# Mutating a nanobody against a DUF4440 domain-containing protein

Target, a DUF4440 domain-containing protein from the Telluria group: MDVQANVNVVKQCYDAFQKGDIASLKSYFDEDISWELPAVPGVDFTGRRHGSARVMEFFEKMGAAQEVNVFEPMEFIAQGSRVVVLGHYAFTVRATGKQFASDWAHIFTVRDGKVTALREFFDTHVAEAAYR

Starting nanobody (both chains numbered sequentially): EVQLVESGGGVVQPGGSLRLSCAASGFDFGSYFMYWYRQAAGIERELIASIGFLGFADYVDSVKGRFTISRDNSENTMYLQMNSLRAEDTGLYYCAARPWFGPGYGDRNLYWGQGTLVTVSS

Computed backbone of the complex, before any changes:
């Protein structure tokens, strides 16, 4: 798979995500996908997950806990099997009513048209504060 | 057009059971979060149970262990099995729904059914 095809897989993931199309989103994930967010104390869907079933649980828990206000992938940087996306999001935590916003980075690994890994970086301080 | 239609309400004695249904149409049911709310006379409508698109359920303490929420995505239907009913469970029971994800959605933007009445009396 060439670099542009890998970028297109990632863009299709974001399109499915923004449409709430769970079936399409799952279809882009390798069965053994590695999924990593920084652990945020008190936020049980953060940290590491393995396998596409566990990743779908992440999306369910996140949707249950947070209302999306803004989700903007902004810059795509790709080389080989890696696609790095820089973006911005803002959420309202449903249980507390508090908002947080962060720039973020998503580091995808794409092989044979499937996402095999995601690692996310974001401002864990603002997220943790919104959950308290 | 989004429609949610509750059924299964009725009159039951304390300690009895009822099963409520919510038939859904007009949206991709498998991508929606579903909810049961209830409203007793003179009180605000309160959330009592929720269920995600994978079937993970959550409950308020007052119904935990007595009520079970479930969904059948192949039939576009959500259920509430209510056991060990008490007088304080009397009220109008509403089905509610929202998409899993999307800009601008909040809890105020729920789709609502018309409600089904549950009366628990001796």
């Amino acid at each position: 798979m060439d670099v542009q095809a890998n970028v297109n897989v990632v863009k299709q993931c974001y399109d499915a995500f923004q449409k709430g199309d769970i079936a399409s989103l799952k279809s882009y994930f390798d069965e053994d996908i590695s999924w990593e967010l920084p652990a945020v104390p008190g936020v049980d869907f953060t940290g590491r997950r393995h396998g596409s079933a566990r990743v779908m649980e992440f999306f369910e828990k996140m949707g249950a806990a947070q209302e999306v206000n803004v989700f903007e992938p902004m810059e795509f940087i790709a080389q080989g099997s890696r696609v790095v996306v820089l973006g911005h999001y803002a959420f309202t935590v449903r249980a507390t009513g508090k908002q947080f916003a962060s720039d973020w980075a998503h580091i995808f690994t794409v092989r044979d048209g499937k996402v095999t890994a995601l690692r996310e970086f974001f401002d864990t301080h603002v997220a943790e504060a919104a959950y308290r | 057009e989004v429609q949610l239609v509750e059924s299964g309400g009725g009159v039951v004695q304390p300690g009895g059971s009822l099963r409520l249904s919510c038939a859904a149409s007009g949206f991709d049911f498998g991508s929606y979060f579903m909810y049961w709310y209830r409203q007793a006379a003179g009180i605000e409508r309160e959330l009592i149970a929720s269920i995600g698109f994978l079937g993970f359920a959550d409950y308020v303490d007052s119904v935990k262990g007595r009520f079970t929420i479930s969904r059948d995505n192949s039939e576009n239907t959500m259920y509430l099995q209510m056991n060990s009913l008490r007088a304080e469970d009397t009220g109008l029971y509403y089905c509610a729904a929202r998409p899993w994800f999307g800009p601008g959605y909040g809890d105020r933007n729920l789709y609502w059914g018309q409600g089904t009445l549950v009366t628990v009396s001796s």

All structures and binding effects described here came from computational prediction, not from measurement.

1. F53I made the nanobody far less likely to bind, by the model, so the starting design remained the baseline. In CDR2, F53 had rested against target I22, F59 and E60, with its backbone hydrogen-bonded to E60. The mutant could not be placed reliably, suggesting that a smaller, branched side chain filled this site poorly.

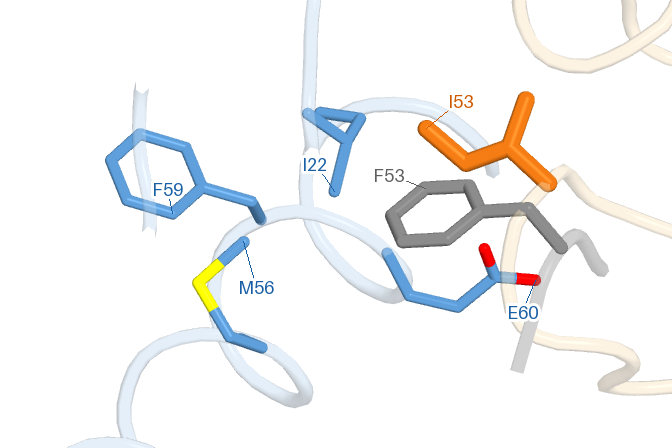
F53I beside target I22, M56, F59 and E60, with the old side chain gray, the new one orange and target residues blue. The close-ups each come from a single predicted structure, whose polar contacts are dashed; the text counts only contacts that most of the models share.

2. W100I left predicted affinity about the same and was not kept. In CDR3, W100 had covered target F17, G20, I22 and F59 and hydrogen-bonded to the F59 backbone; isoleucine reached only I22. Links to target E67 and R94 also disappeared, but new packing of binder F101 and Y105 against target G63 and G97, respectively, may have compensated.

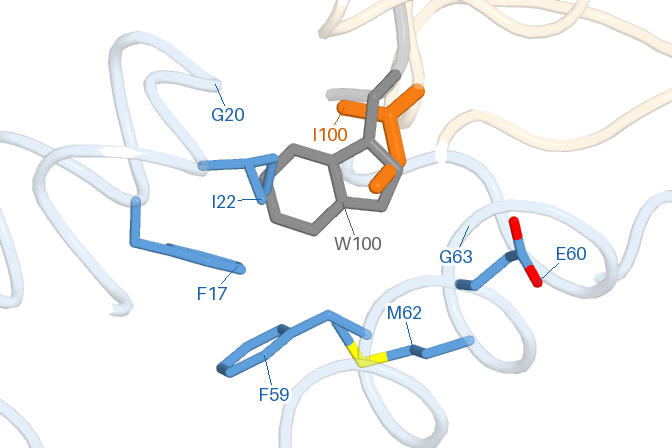
W100I among target F17, G20, I22, F59 and G63.

3. With G52S+F101L, predicted affinity was far lower than the baseline's. Binder G52 had only grazed target E60, whereas F101 had lain against target F17, Q18 and V68. No dependable complex emerged, so either lost aromatic packing or crowding by the serine could have been responsible.

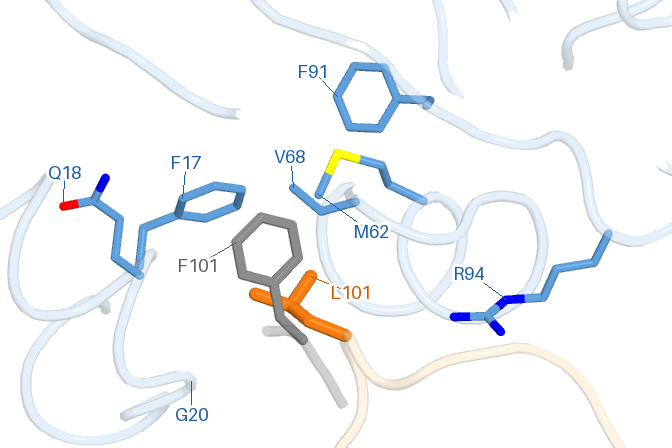
F101L near target F17, Q18 and V68.

4. L54K+R98W was predicted to diminish binding sharply. Binder L54 had contacted target M56, E57 and E60, and R98 had hydrogen-bonded to the target's G63 backbone. Lysine might seem suited to those glutamates, but the mutant's placement was too uncertain to show a salt bridge or implicate either mutation.

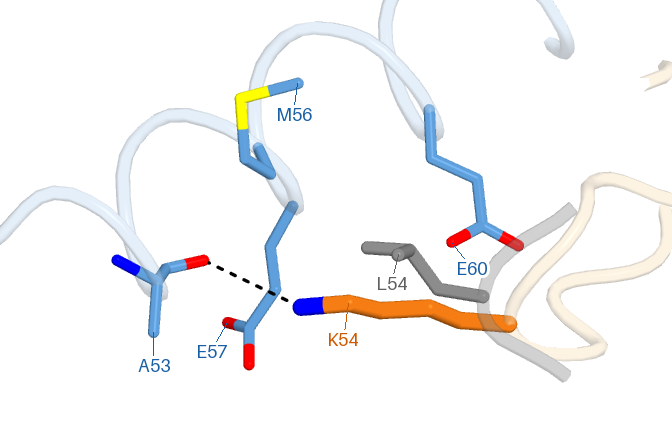
L54K beside target A53, M56, E57 and E60.

5. S31N+Y105P increased predicted affinity and became the baseline. In CDR1, S31 had hydrogen-bonded to the backbone of target G20; asparagine, whose amide can both donate and accept, reached the I22 backbone too. Binder Y105 had skimmed target E67, and proline made no lasting contact. Elsewhere, binder W100 gained a hydrogen bond to target G20 and binder R98 settled against target R94, although a bond to target E67 was lost. Neither mutation was tested alone.

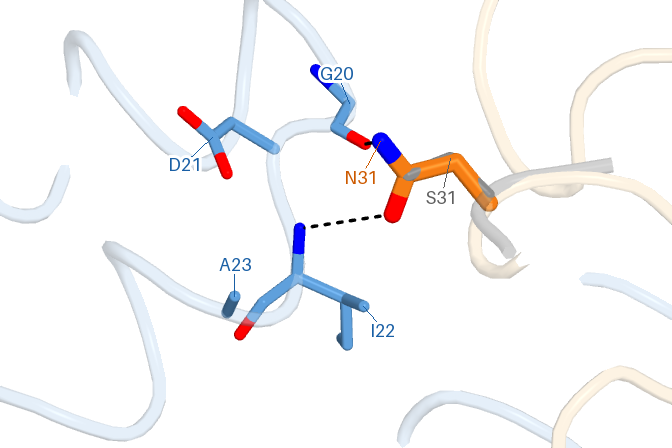
S31N beside target G20, D21, I22 and A23.

6. After F33V, predicted affinity decreased steeply. The binder's ring had spanned target E60, G63 and A64, whereas valine made no persistent contact. Glycine and alanine leave a helix face low and open, and valine was probably too short to reach it.

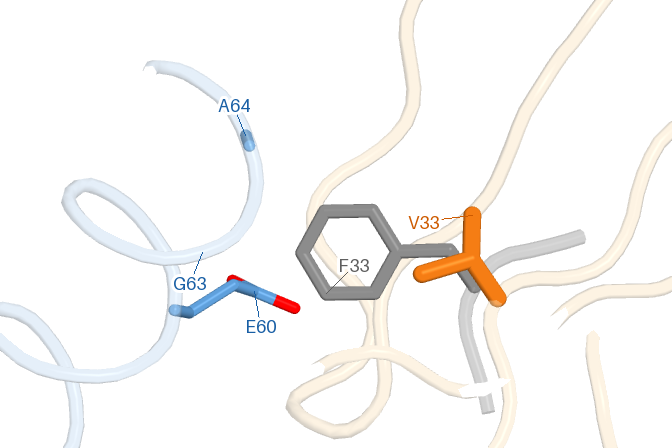
F33V opposite target E60, G63 and A64.

7. F56S+R108E was predicted to boost binding and joined the baseline. Binder F56 had only brushed target E60, while serine hydrogen-bonded to it, a plausible benefit of offering a hydroxyl to a carboxylate. Binder position 108 had no stable target contact before or after, though its charge reversal may also have contributed.

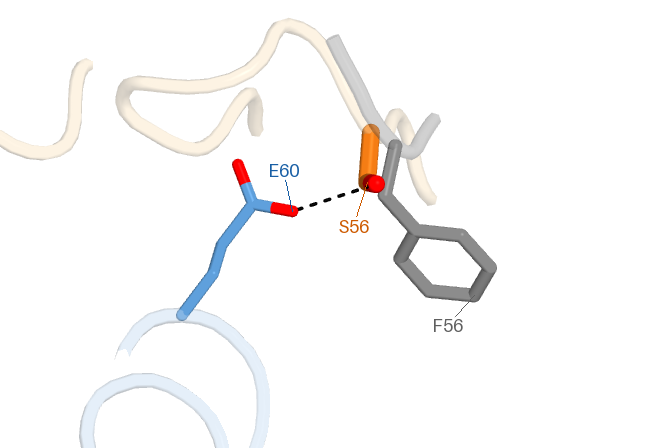
F56S next to target E60.

8. N31R+F33L gave a much lower predicted affinity, and the baseline stood. The pair removed both the amide that bonded to target G20 and I22 and the ring lying over target G63 and A64. With no trustworthy structure for the mutant, the cause could not be narrowed further.

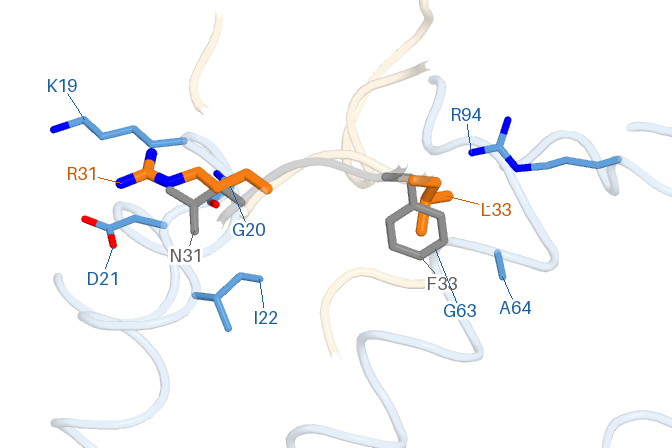
N31R+F33L with target G20, I22, G63 and A64.

9. F53I, repeated on the current baseline, decreased predicted affinity. Isoleucine retained contact with target I22 and E60 but missed F59, and binder G55 and S56 lost their hydrogen bonds to E60. The phenyl ring may therefore have both filled a hydrophobic site and positioned the rest of CDR2.

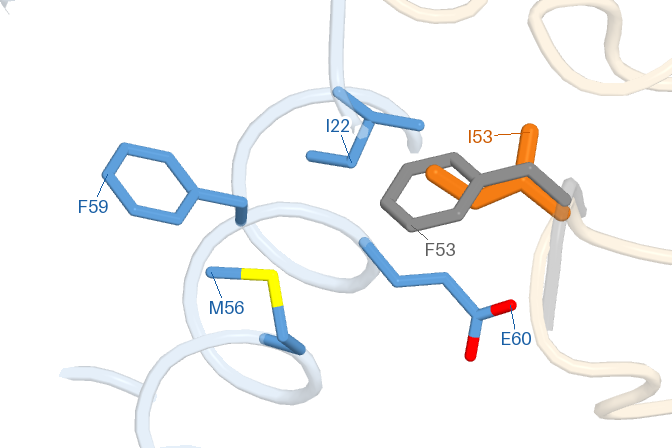
F53I with target I22, M56, F59 and E60.

10. The G55Y+R98S mutant was much less likely to bind, by the model. Tyrosine scarcely met target E60, and the hydrogen bonds to it from binder positions 55 and 56 vanished. Serine also lost the arginine's contacts with target G63 and R94, so either mutation could have done the damage.

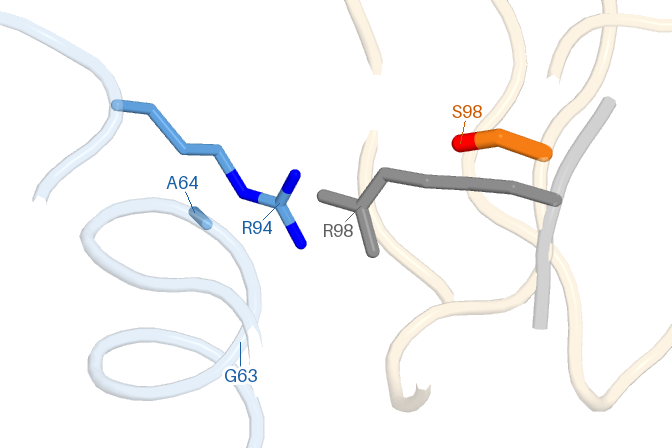
R98S near target G63, A64 and R94.

11. For G30R+F53Y, predicted affinity was far lower. Binder G30 had sat at the edge of target I22, which F53 also contacted. A bulky arginine or an added hydroxyl might have crowded that area, but no reliable complex was available to check this.

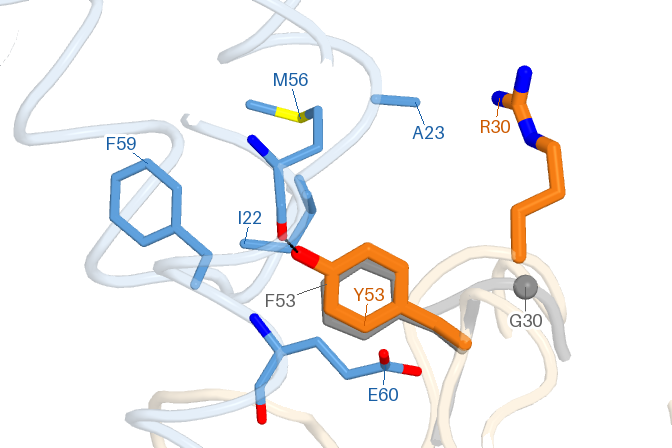
G30R+F53Y around target I22, A23, F59 and E60.

12. R98E was predicted to diminish binding greatly. Binder R98 had lain close to the like-charged target R94, so glutamate might have looked complementary. Instead, it held no target contact, and binder G55 and S56 lost their bonds to target E60. Arginine's reach and packing apparently outweighed the repulsion.

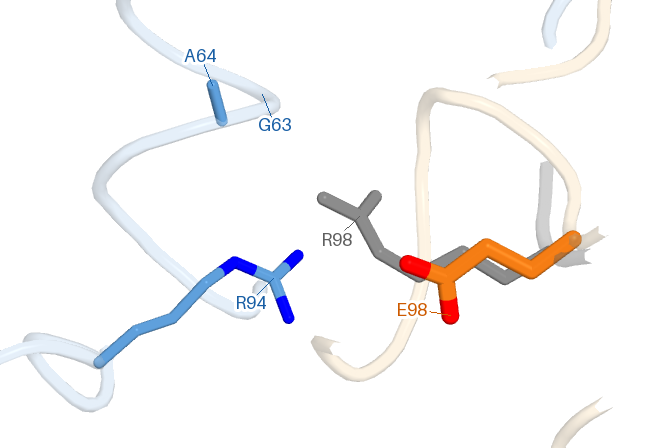
R98E facing target G63, A64 and R94.

13. With W100F, predicted affinity decreased. Phenylalanine still met target G20, I22 and F59, but lost F17 and, lacking the indole NH, the hydrogen bond to G20. Since isoleucine had been tolerated in trial 2, before that bond appeared, tryptophan's value seemed to depend on the surrounding design.

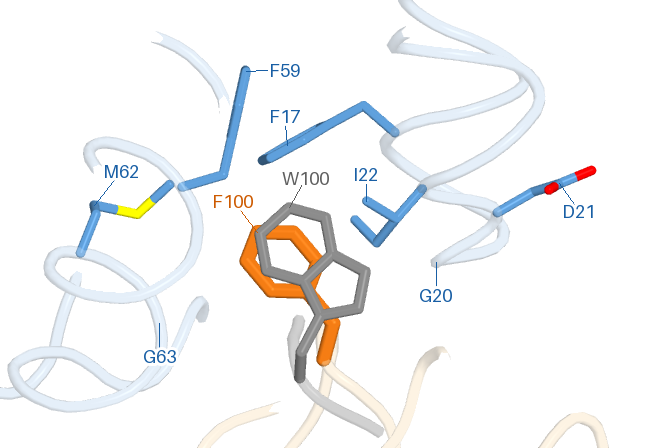
W100F among target F17, G20, I22 and F59.

14. W100M+P103F left the nanobody far less likely to bind, by the model. Methionine gave up target F17, F59 and the hydrogen bond to G20. The new phenylalanine reached target F17, Q18 and V68, where proline had merely grazed V68, but this added packing did not rescue the pair.

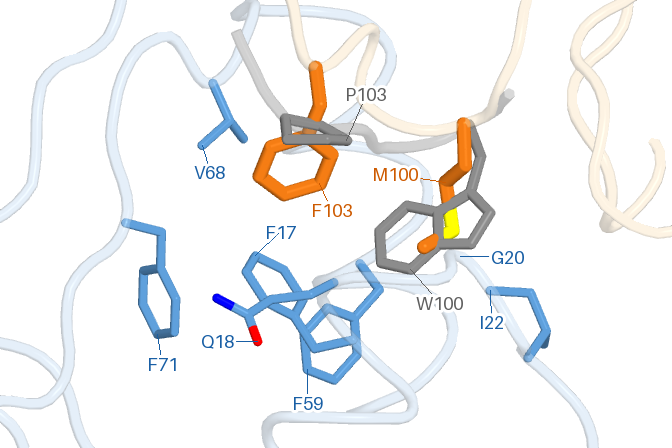
W100M+P103F with target F17, Q18, G20, F59 and V68.

15. F33T brought a large decrease in predicted affinity. Like the similarly shaped valine, threonine lost the packing against target E60, G63 and A64. A polar and a nonpolar replacement thus fared alike, pointing to the missing ring as the likely cause.

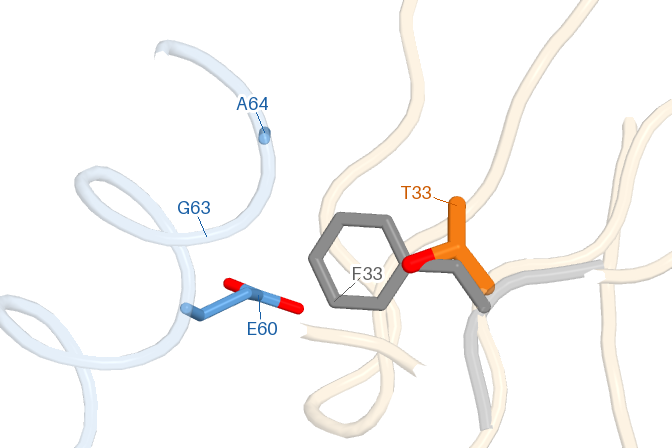
F33T opposite target E60, G63 and A64.

16. S56G+W100I was predicted to diminish binding severely. The nanobody adopted a different pose, with its G56 backbone bonded to target D103 and its I100 just brushing target F121. Removing the hydroxyl that held target E60 together with the indole may have left the original arrangement too weakly anchored.

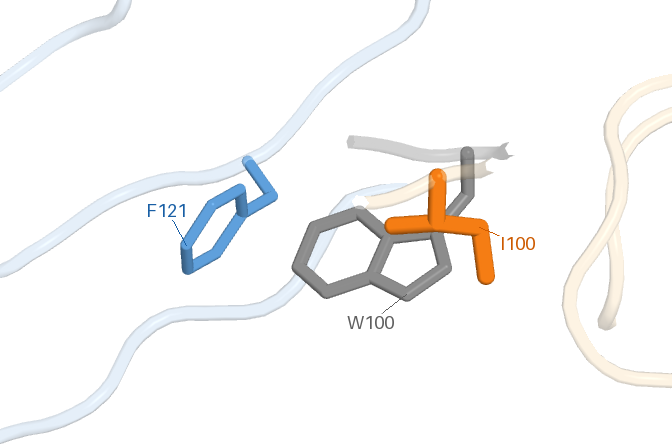
W100I near target F121, with the old binder laid onto the new pose.

17. With R98I+G102N, predicted affinity was much lower. Binder N102 gained a main-chain hydrogen bond with target V68, but isoleucine lost target G63 and R94, and binder S56 released target E60. That bond had also gone in trials 10 and 12, suggesting that R98 helped seat CDR2.

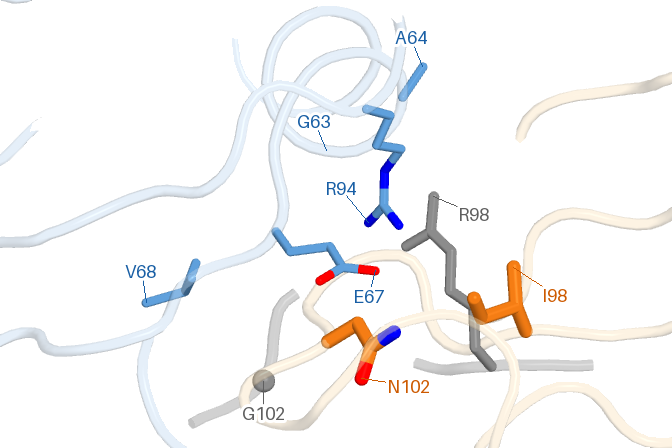
R98I+G102N beside target G63, V68 and R94.

18. P99L increased predicted affinity and was kept. Proline had made no lasting target contact, whereas leucine rested against target G20. Binder W100 gained contact with target G63, and the binder's G102 backbone bonded to target R94, perhaps because removing proline let CDR3 adjust. Binder R98 lost its hydrogen bond to target G63, so that bond appeared dispensable here.

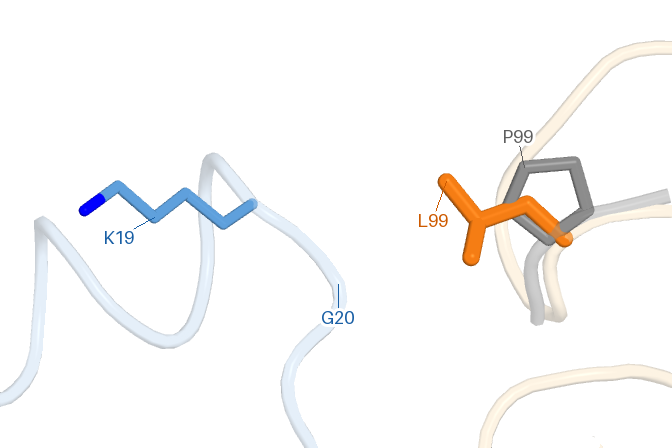
P99L next to target K19 and G20.

The best design overall was S31N+F56S+P99L+Y105P+R108E, with a confidently modelled interface and a predicted affinity far higher than the starting design's.

Final sequence: EVQLVESGGGVVQPGGSLRLSCAASGFDFGNYFMYWYRQAAGIERELIASIGFLGSADYVDSVKGRFTISRDNSENTMYLQMNSLRAEDTGLYYCAARLWFGPGPGDENLYWGQGTLVTVSS

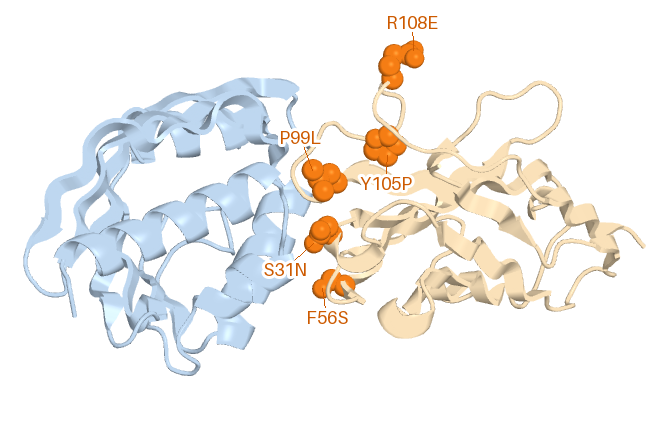
The final complex, with the target pale blue, the binder pale orange and side chains that differ from the start as orange spheres.

Against this target, the predictions favored aromatic side chains at the binder's main packing positions: F33 over target G63 and A64, F53 against target I22 and F59, and, in the later baselines, W100 across target F17, G20, I22 and F59. They also favored arginine at binder position 98, despite the neighboring target R94, and leucine at 99 against target G20. Binder L54 and F101 supplied further packing, though neither was tested alone.

Around these, the favored designs offered compact hydrogen-bonding groups: binder N31 to the backbone of target G20 and I22, and binder S56 and the backbone of residues 53–55 to target E60. Both N31 and S56 arrived with a second mutation, so their individual value remained an inference.

The predictions argued against shrinking the aromatic anchors, replacing binder R98 on the strength of charge alone, or accepting new CDR3 contacts at the cost of the central packing and the hydrogen bonds to target E60.